# Fitting a nanobody to the strands and loops of PSF2

This site on DNA replication complex GINS protein PSF2, from Neoptera, posed a mixed chemical problem. Exposed isoleucine, leucine and proline residues lay among charged and amide side chains, so a binder had to cover nonpolar surface while leaving polar groups paired or solvated. All structures and binding outcomes described here were computed rather than measured.

Target sequence: MDPYEVEFIGENRIISVIPNFSYDKIYLICGEFGPFRAGLPINVPLWLAMMLKQKQKCRIVPPDWMELDTLENIKEEEKRSRFFTKMPNEHYMVEAKLILGAASEDVPNAAEIKTIIKDIWDIRMSKLRTSMDALMKSGGGYGRLDHLTMMEINSAKPLLPSAMDYLLQIQKKAQQRVQQPSALNTSTFSQSGSSQNT

Starting nanobody: EVQLLESGGGEVQPGGSLRLSCAASGFTVSSRIMSWYRQAPGKQREWVSVITKVGSTFYAESVKGRFTISRDNAKNTLYLQMSSLRAEDTAVYYCTSYVPSEDNPYQFYSYWGQGTLVTVKP

A model of the two together, with the target as the first chain:
Amino acid sequence: MDPYEVEFIGENRIISVIPNFSYDKIYLICGEFGPFRAGLPINVPLWLAMMLKQKQKCRIVPPDWMELDTLENIKEEEKRSRFFTKMPNEHYMVEAKLILGAASEDVPNAAEIKTIIKDIWDIRMSKLRTSMDALMKSGGGYGRLDHLTMMEINSAKPLLPSAMDYLLQIQKKAQQRVQQPSALNTSTFSQSGSSQNT
Amino acid sequence: EVQLLESGGGEVQPGGSLRLSCAASGFTVSSRIMSWYRQAPGKQREWVSVITKVGSTFYAESVKGRFTISRDNAKNTLYLQMSSLRAEDTAVYYCTSYVPSEDNPYQFYSYWGQGTLVTVKP
Repeated sequence: MDPYEVEFIGENRIISVIPNFSYDKIYLICGEFGPFRAGLPINVPLWLAMMLKQKQKCRIVPPDWMELDTLENIKEEEKRSRFFTKMPNEHYMVEAKLILGAASEDVPNAAEIKTIIKDIWDIRMSKLRTSMDALMKSGGGYGRLDHLTMMEINSAKPLLPSAMDYLLQIQKKAQQRVQQPSALNTSTFSQSGSSQNT
Repeated sequence: EVQLLESGGGEVQPGGSLRLSCAASGFTVSSRIMSWYRQAPGKQREWVSVITKVGSTFYAESVKGRFTISRDNAKNTLYLQMSSLRAEDTAVYYCTSYVPSEDNPYQFYSYWGQGTLVTVKP
């Protein structure tokens, strides 16, 4: 399993819920949660929110970005830009999939939101493929990877494993460093993509 | 400063209708989770309805189908439209707003209005 996939699975993403029950604070090995009061919003890890929703013990408060006008603006900016634009968060696709799968009744315009998120993801995958093709052909070109999520990189891995390994490494370095994204090493990707025998 | 001012309470006959208003200042009504609570004499405060930042609405089972929460962003006002009112709906109704707590990121700090009395005649 890719280290980035393991990190995502274990991440305690926070989401707001509205319980339909009241209960004192609970203490688990992974943390303490509560107190819960019926009708009172509380922030919990996404895994706990999904458990509570599955048991019909809460309603999900959709994230602020899961709104039609917000997503349409994000889509239009992504369409206009040659580069990747900022997404609501690193895990927006999985967050949306989980919320819309378990709690679509809690999301206004859920069907339209699902479609727009899919459209955004498709645009970004097309850009990623175009950027990787340009890297393979030019030998010296590179694309900006700011705002590209690890899930999007991992979704492209099966097509171009060696190029994706370099992109993952560059993304990891940019996330670890203070505010100076490094350009791709142009010679490395160019070597991989310009081979005449494949 | 955050302020919430409820109005629209009064007396009404069973089966009647009433619209409560909550004028907000110090924040925009669409920027926070907002709700209505009620407290009947001698009883604990009871959640009635909530509206999220993105407009999702939820209701307590006792009022579902009879009450509607809404907001008007231009007037910066939260509403509760109450219909098919019953004697058990008699209570002081409170408007609330919620902000994530700085001290505990898993909890919300709540702001409350003074309340408006609704009396449904027996």

Numbering is sequential along each chain and follows no antibody scheme. Initially, the nanobody's CDR3 lay along target P41 to N43, its CDR2 covered target I18, V61 and P108, and its framework met target A38 and G39. Each round mutated the best design so far, called the baseline.

## Round 1: V to Y at position 50, Y to V at position 98

This pair came out far behind in the prediction. Binder V50 in CDR2 had rested against target I18, and binder Y98 in CDR3 against target L40 and P41. The variant could not be placed reliably. Crowding at position 50 or lost coverage at position 98 may have been responsible.

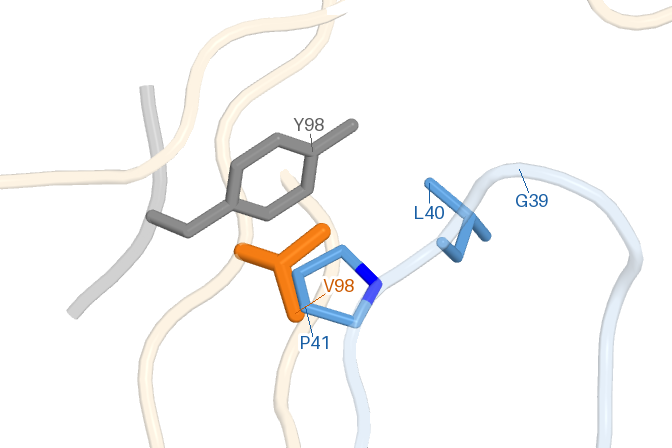
Y to V at position 98, with the old side chain gray, the new one orange and target G39, L40 and P41 blue. Dashes in these pictures mark polar contacts in a single prediction; the text counts only contacts that most of the models share.

## Round 2: S to R at position 56, Q to L at position 107

By the score, the variant was far inferior. Binder S56 in CDR2 had hydrogen-bonded to the backbone of target D106 and contacted target P108, whereas binder Q107 in CDR3 only grazed target G34. Arginine may have been too long for that space, but no dependable pose showed which mutation mattered.

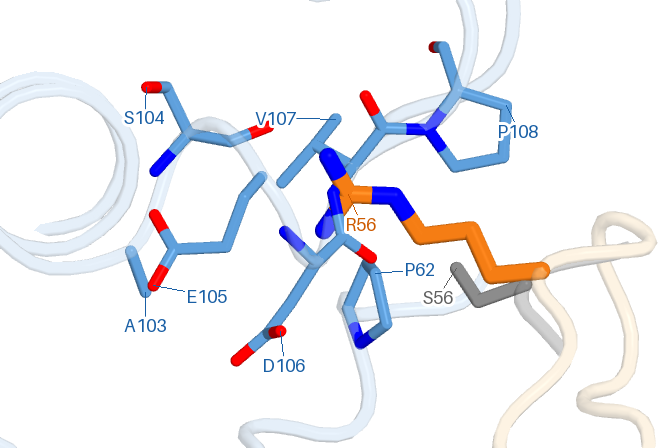
S to R at position 56, overlaid on the earlier pose near target D106 and P108.

## Round 3: V to Q at position 50, S to D at position 56

These CDR2 mutations also fell far behind in the prediction, leaving the binding mode uncertain. Glutamine would have put a polar amide beside nonpolar target I18, and aspartate a negative charge near acidic target D106. Either mismatch could have contributed.

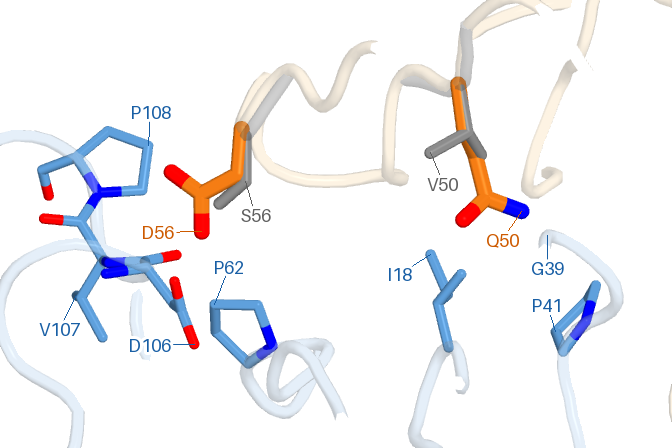
V to Q at position 50 and S to D at position 56, overlaid on the earlier pose near target I18, D106 and P108.

## Round 4: T to F at position 52, F to M at position 58

The result was greatly inferior by the score and lacked a credible pose. In CDR2, T52 had contacted target V61, while F58 had spanned target I18, R59 and D106. A ring may have been too bulky at position 52, or flexible methionine a poor substitute for the flat ring at position 58.

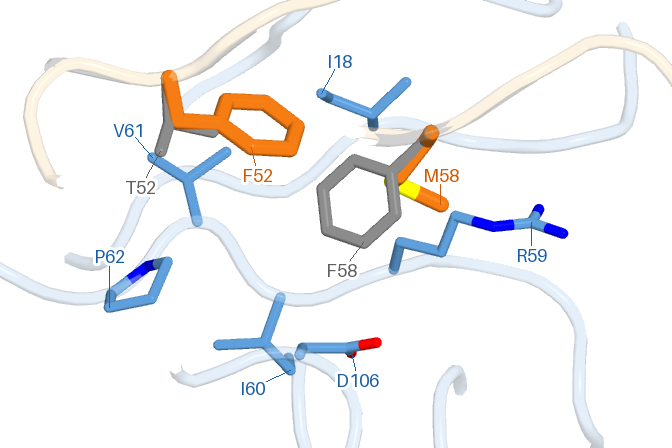
T to F at position 52 and F to M at position 58, overlaid on the earlier pose near target I18, R59 and V61.

## Round 5: N to G at position 104

Glycine came out behind in the prediction, and the starting design remained the baseline. Binder N104 had made no persistent target contact, yet the variant's placement became uncertain. Contacts did not explain this, although glycine may have loosened CDR3.

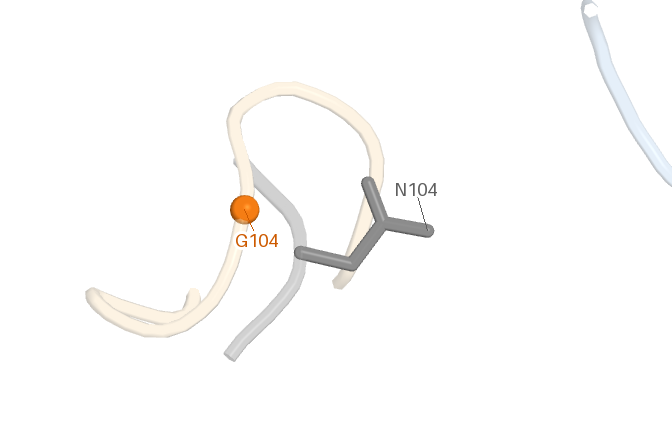
N to G at position 104, with no target residue close enough to draw.

## Round 6: P to E at position 105

This mutation was superior by the score and entered the baseline. Both residues made a backbone hydrogen bond from CDR3 to target N43, so no new contact accounted for the gain. Removing proline frees a backbone NH and relaxes the chain's geometry, which may have suited pairing with the target strand.

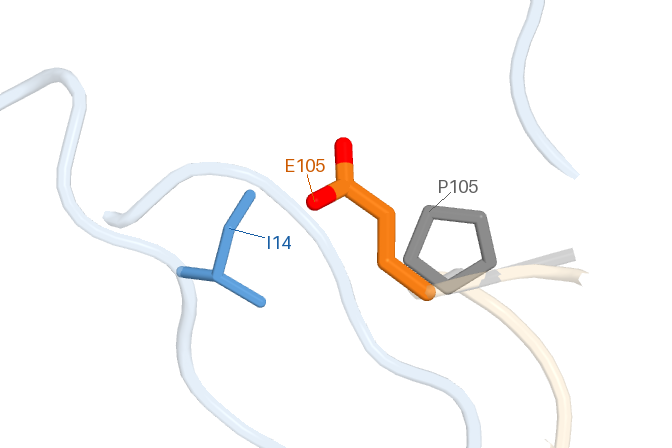
P to E at position 105, near target I14.

## Round 7: G to V at position 55

Valine finished behind the new baseline in the prediction. Like glycine, it only brushed target P108, but nearby binder K53 lost its packing against target D64. A branched residue may have distorted the CDR2 turn.

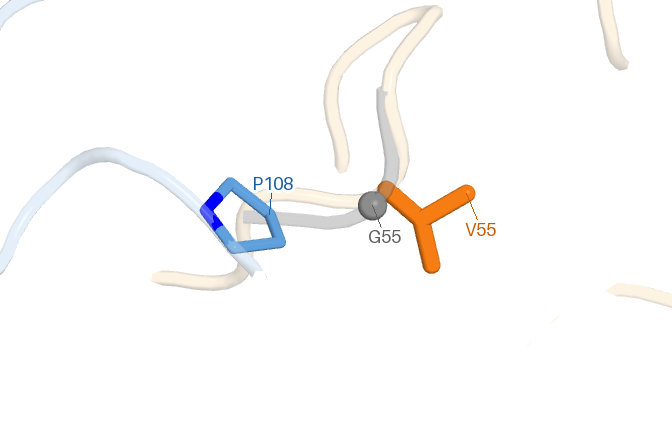
G to V at position 55, beside target P108.

## Round 8: V to G at position 54, Q to P at position 107

Together these came out ahead in the prediction, and both were kept. Binder V54 had contacted target P62, D64, E67 and P108, while glycine scarcely reached P108. In CDR3, proline replaced glutamine's marginal contacts with packing against target P41, I42 and N43, a largely nonpolar stretch suited to its ring.

The pose also shifted. Binder W47 and F58 reached target N20, and the binder T57 backbone bonded to target R59. Binder I33, T52 and K53 lost their packing against target P41, V61 and D64, respectively. The gain could not be assigned to either mutation alone.

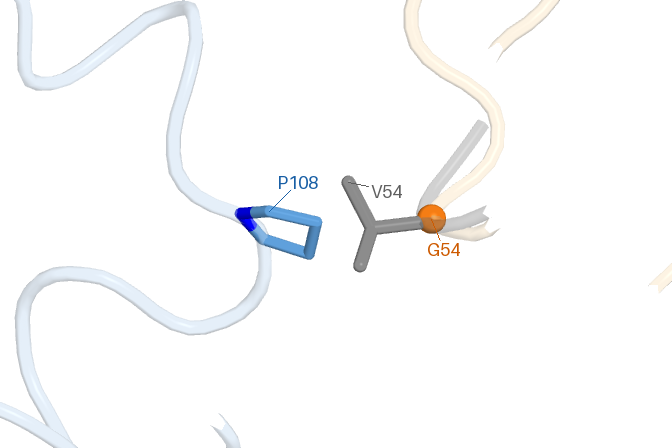
V to G at position 54 near target P108, with the old binder overlaid on the new pose.

## Round 9: T to D at position 57, Y to W at position 106

The pair proved far inferior by the score, and no reliable complex emerged. Binder T57 had engaged target R59 through its backbone. Binder Y106 had hydrogen-bonded to the backbone of target P35 and lain against target L40 and I42. Tryptophan, larger and lacking the hydroxyl, may not have fitted this CDR3 position.

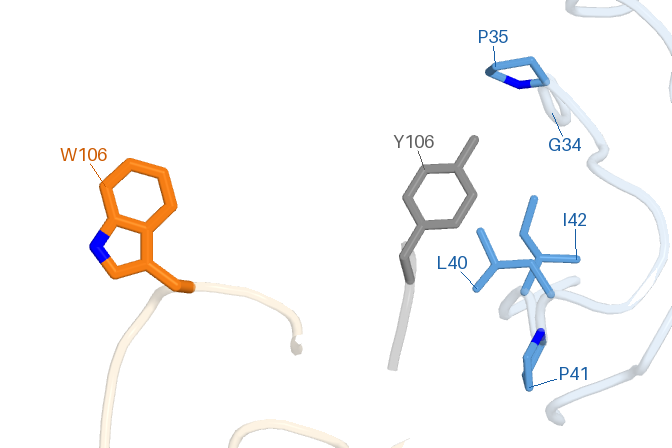
Y to W at position 106, overlaid on the earlier pose near target P35, L40 and I42.

## Round 10: E to P at position 105

Restoring proline put the design far behind in the prediction. Binder E105 had packed against target I42 and shared a backbone-to-backbone hydrogen bond with target N43. The variant had no trustworthy pose, consistent with proline constraining CDR3 unfavorably.

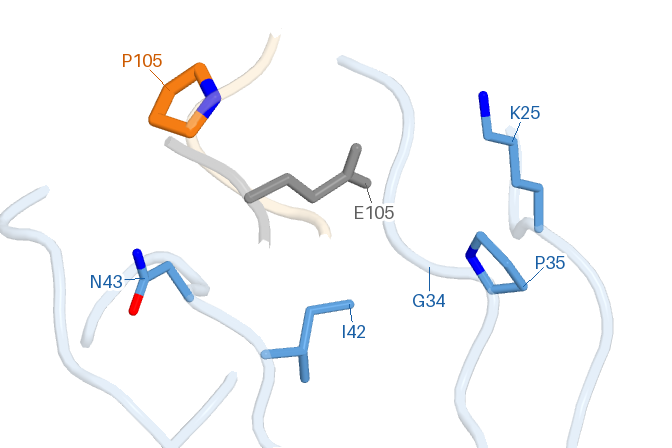
E to P at position 105, near target I42 and N43.

## Round 11: F to W at position 58, E to S at position 105

This variant was inferior by a wide margin in the score. Binder W58 kept target N20, C58 and R59 and traded K57 for P19, while binder S105 made no lasting contact. Binder N104 and Y106 lost hydrogen bonds to target N43 and P35, and binder P107 left target P41. Gains by binder I33, Y37 and Y98 along target A38 to P41 apparently could not offset the disruption of CDR3.

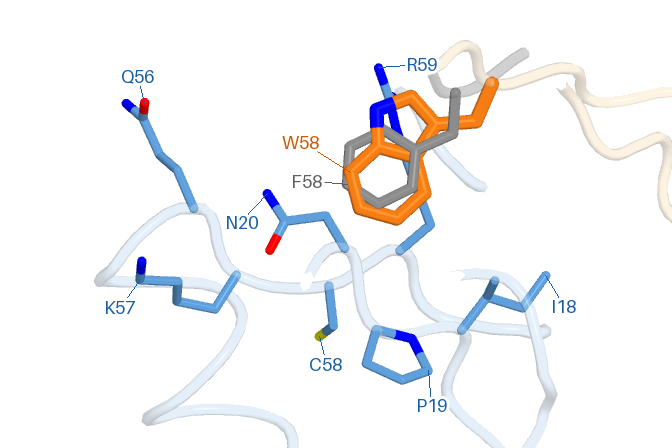
F to W at position 58, near target P19, N20, C58 and R59.

## Round 12: T to D at position 57

Alone, this mutation came out about level in the prediction and was not adopted. The backbone hydrogen bond to target R59 persisted, as expected for a contact that needs no particular side chain. This pointed to tryptophan at position 106 as the likely liability in round 9.

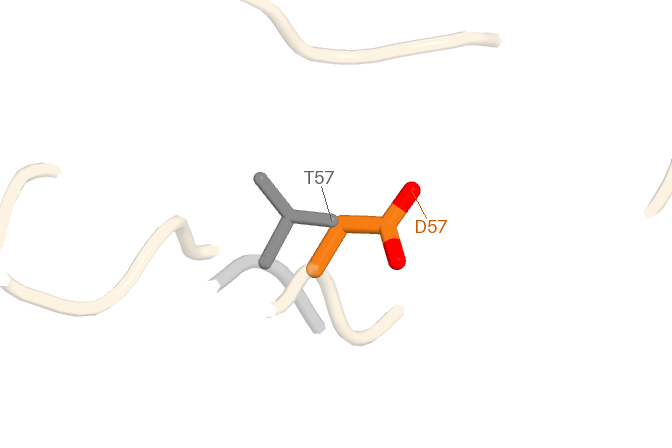
T to D at position 57, with no target residue close enough to draw.

## Round 13: S to I at position 56, F to Y at position 108

The combination was superior by the score and became the baseline. In the shifted pose, binder S56 had only skimmed target R59, E105 and D106. Isoleucine packed against target D106 and P108, plausibly filling a gap with nonpolar surface. Binder Y108 preserved the ring contact with target P41, and binder Y98 gained packing against target L40. Neither mutation was tested alone.

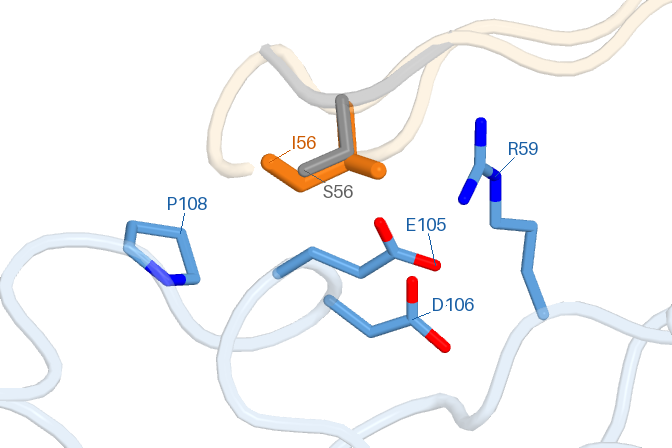
S to I at position 56, near target R59, E105, D106 and P108.

## Round 14: S to Y at position 35, T to M at position 52

The prediction placed this variant far behind, without a well-defined pose. Binder S35 in CDR1 and T52 in CDR2 had made only glancing contact with target G39 and I18, respectively. Both replacements were larger, suggesting that light contact did not mean spare room.

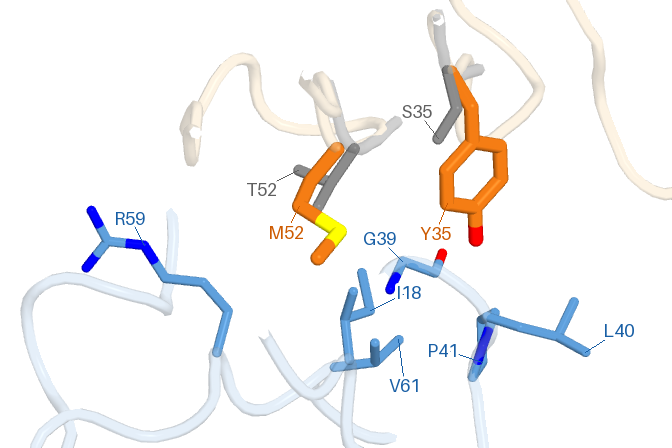
S to Y at position 35 and T to M at position 52, overlaid on the earlier pose near target I18, G39 and V61.

## Round 15: I to A at position 56, E to P at position 105

These mutations were inferior by the score and were discarded. Alanine lost isoleucine's packing against target D106 and P108. Binder P105 retained the contacts with target I42 and N43, but binder N104 lost its backbone bond to N43. Any cost of proline therefore seemed to lie in the shape of the neighboring loop.

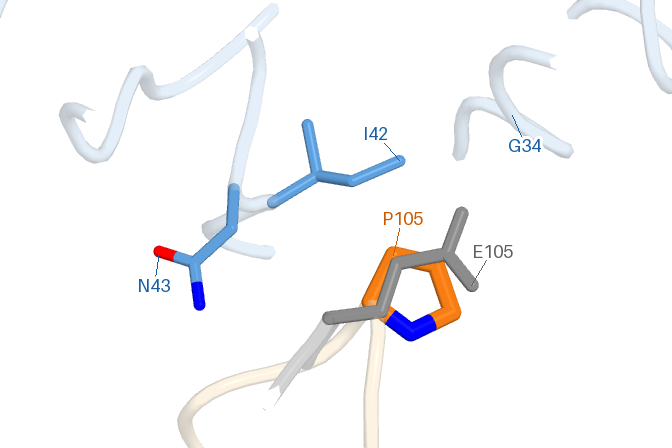
E to P at position 105, near target G34, I42 and N43.

## The resulting design

The round 13 design was the best overall, far ahead of the start in the prediction. It carried the new residues G54, I56, E105, P107 and Y108.

Final sequence: EVQLLESGGGEVQPGGSLRLSCAASGFTVSSRIMSWYRQAPGKQREWVSVITKGGITFYAESVKGRFTISRDNAKNTLYLQMSSLRAEDTAVYYCTSYVPSEDNEYPYYSYWGQGTLVTVKP

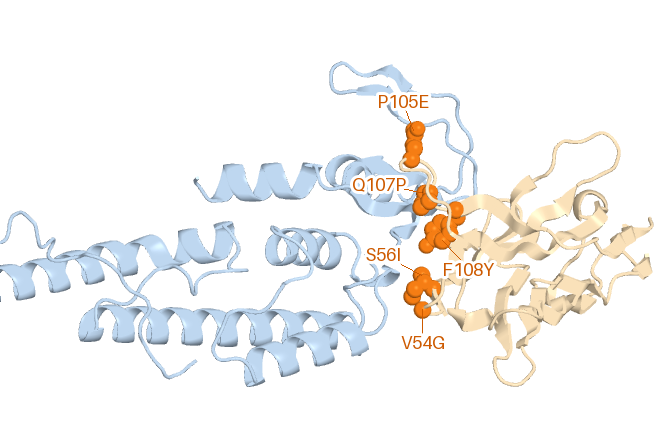
The final complex, with the target pale blue, the binder pale orange and side chains differing from the start as orange spheres.

## What the predictions favored

The predictions favored a CDR3 fitted along target P41 to N43, with backbone hydrogen bonds from binder N104 and E105, a compact P107, and tyrosines at positions 98, 106 and 108 covering nonpolar surface. In CDR2, they favored small, nonpolar V50 against target I18, aromatic F58 across target I18, N20 and R59, and I56 against target D106 and P108. Binder I33 and W47 completed the interface, while position 57 bonded through its backbone and accepted threonine or aspartate.

The clearest choices to avoid on the binder were proline at position 105, glycine at 104, valine at 55 and, by inference, tryptophan at 106. Paired mutations also argued, less directly, against added bulk at positions 35, 50 and 52, charge at 56, and replacement of F58 or Y98.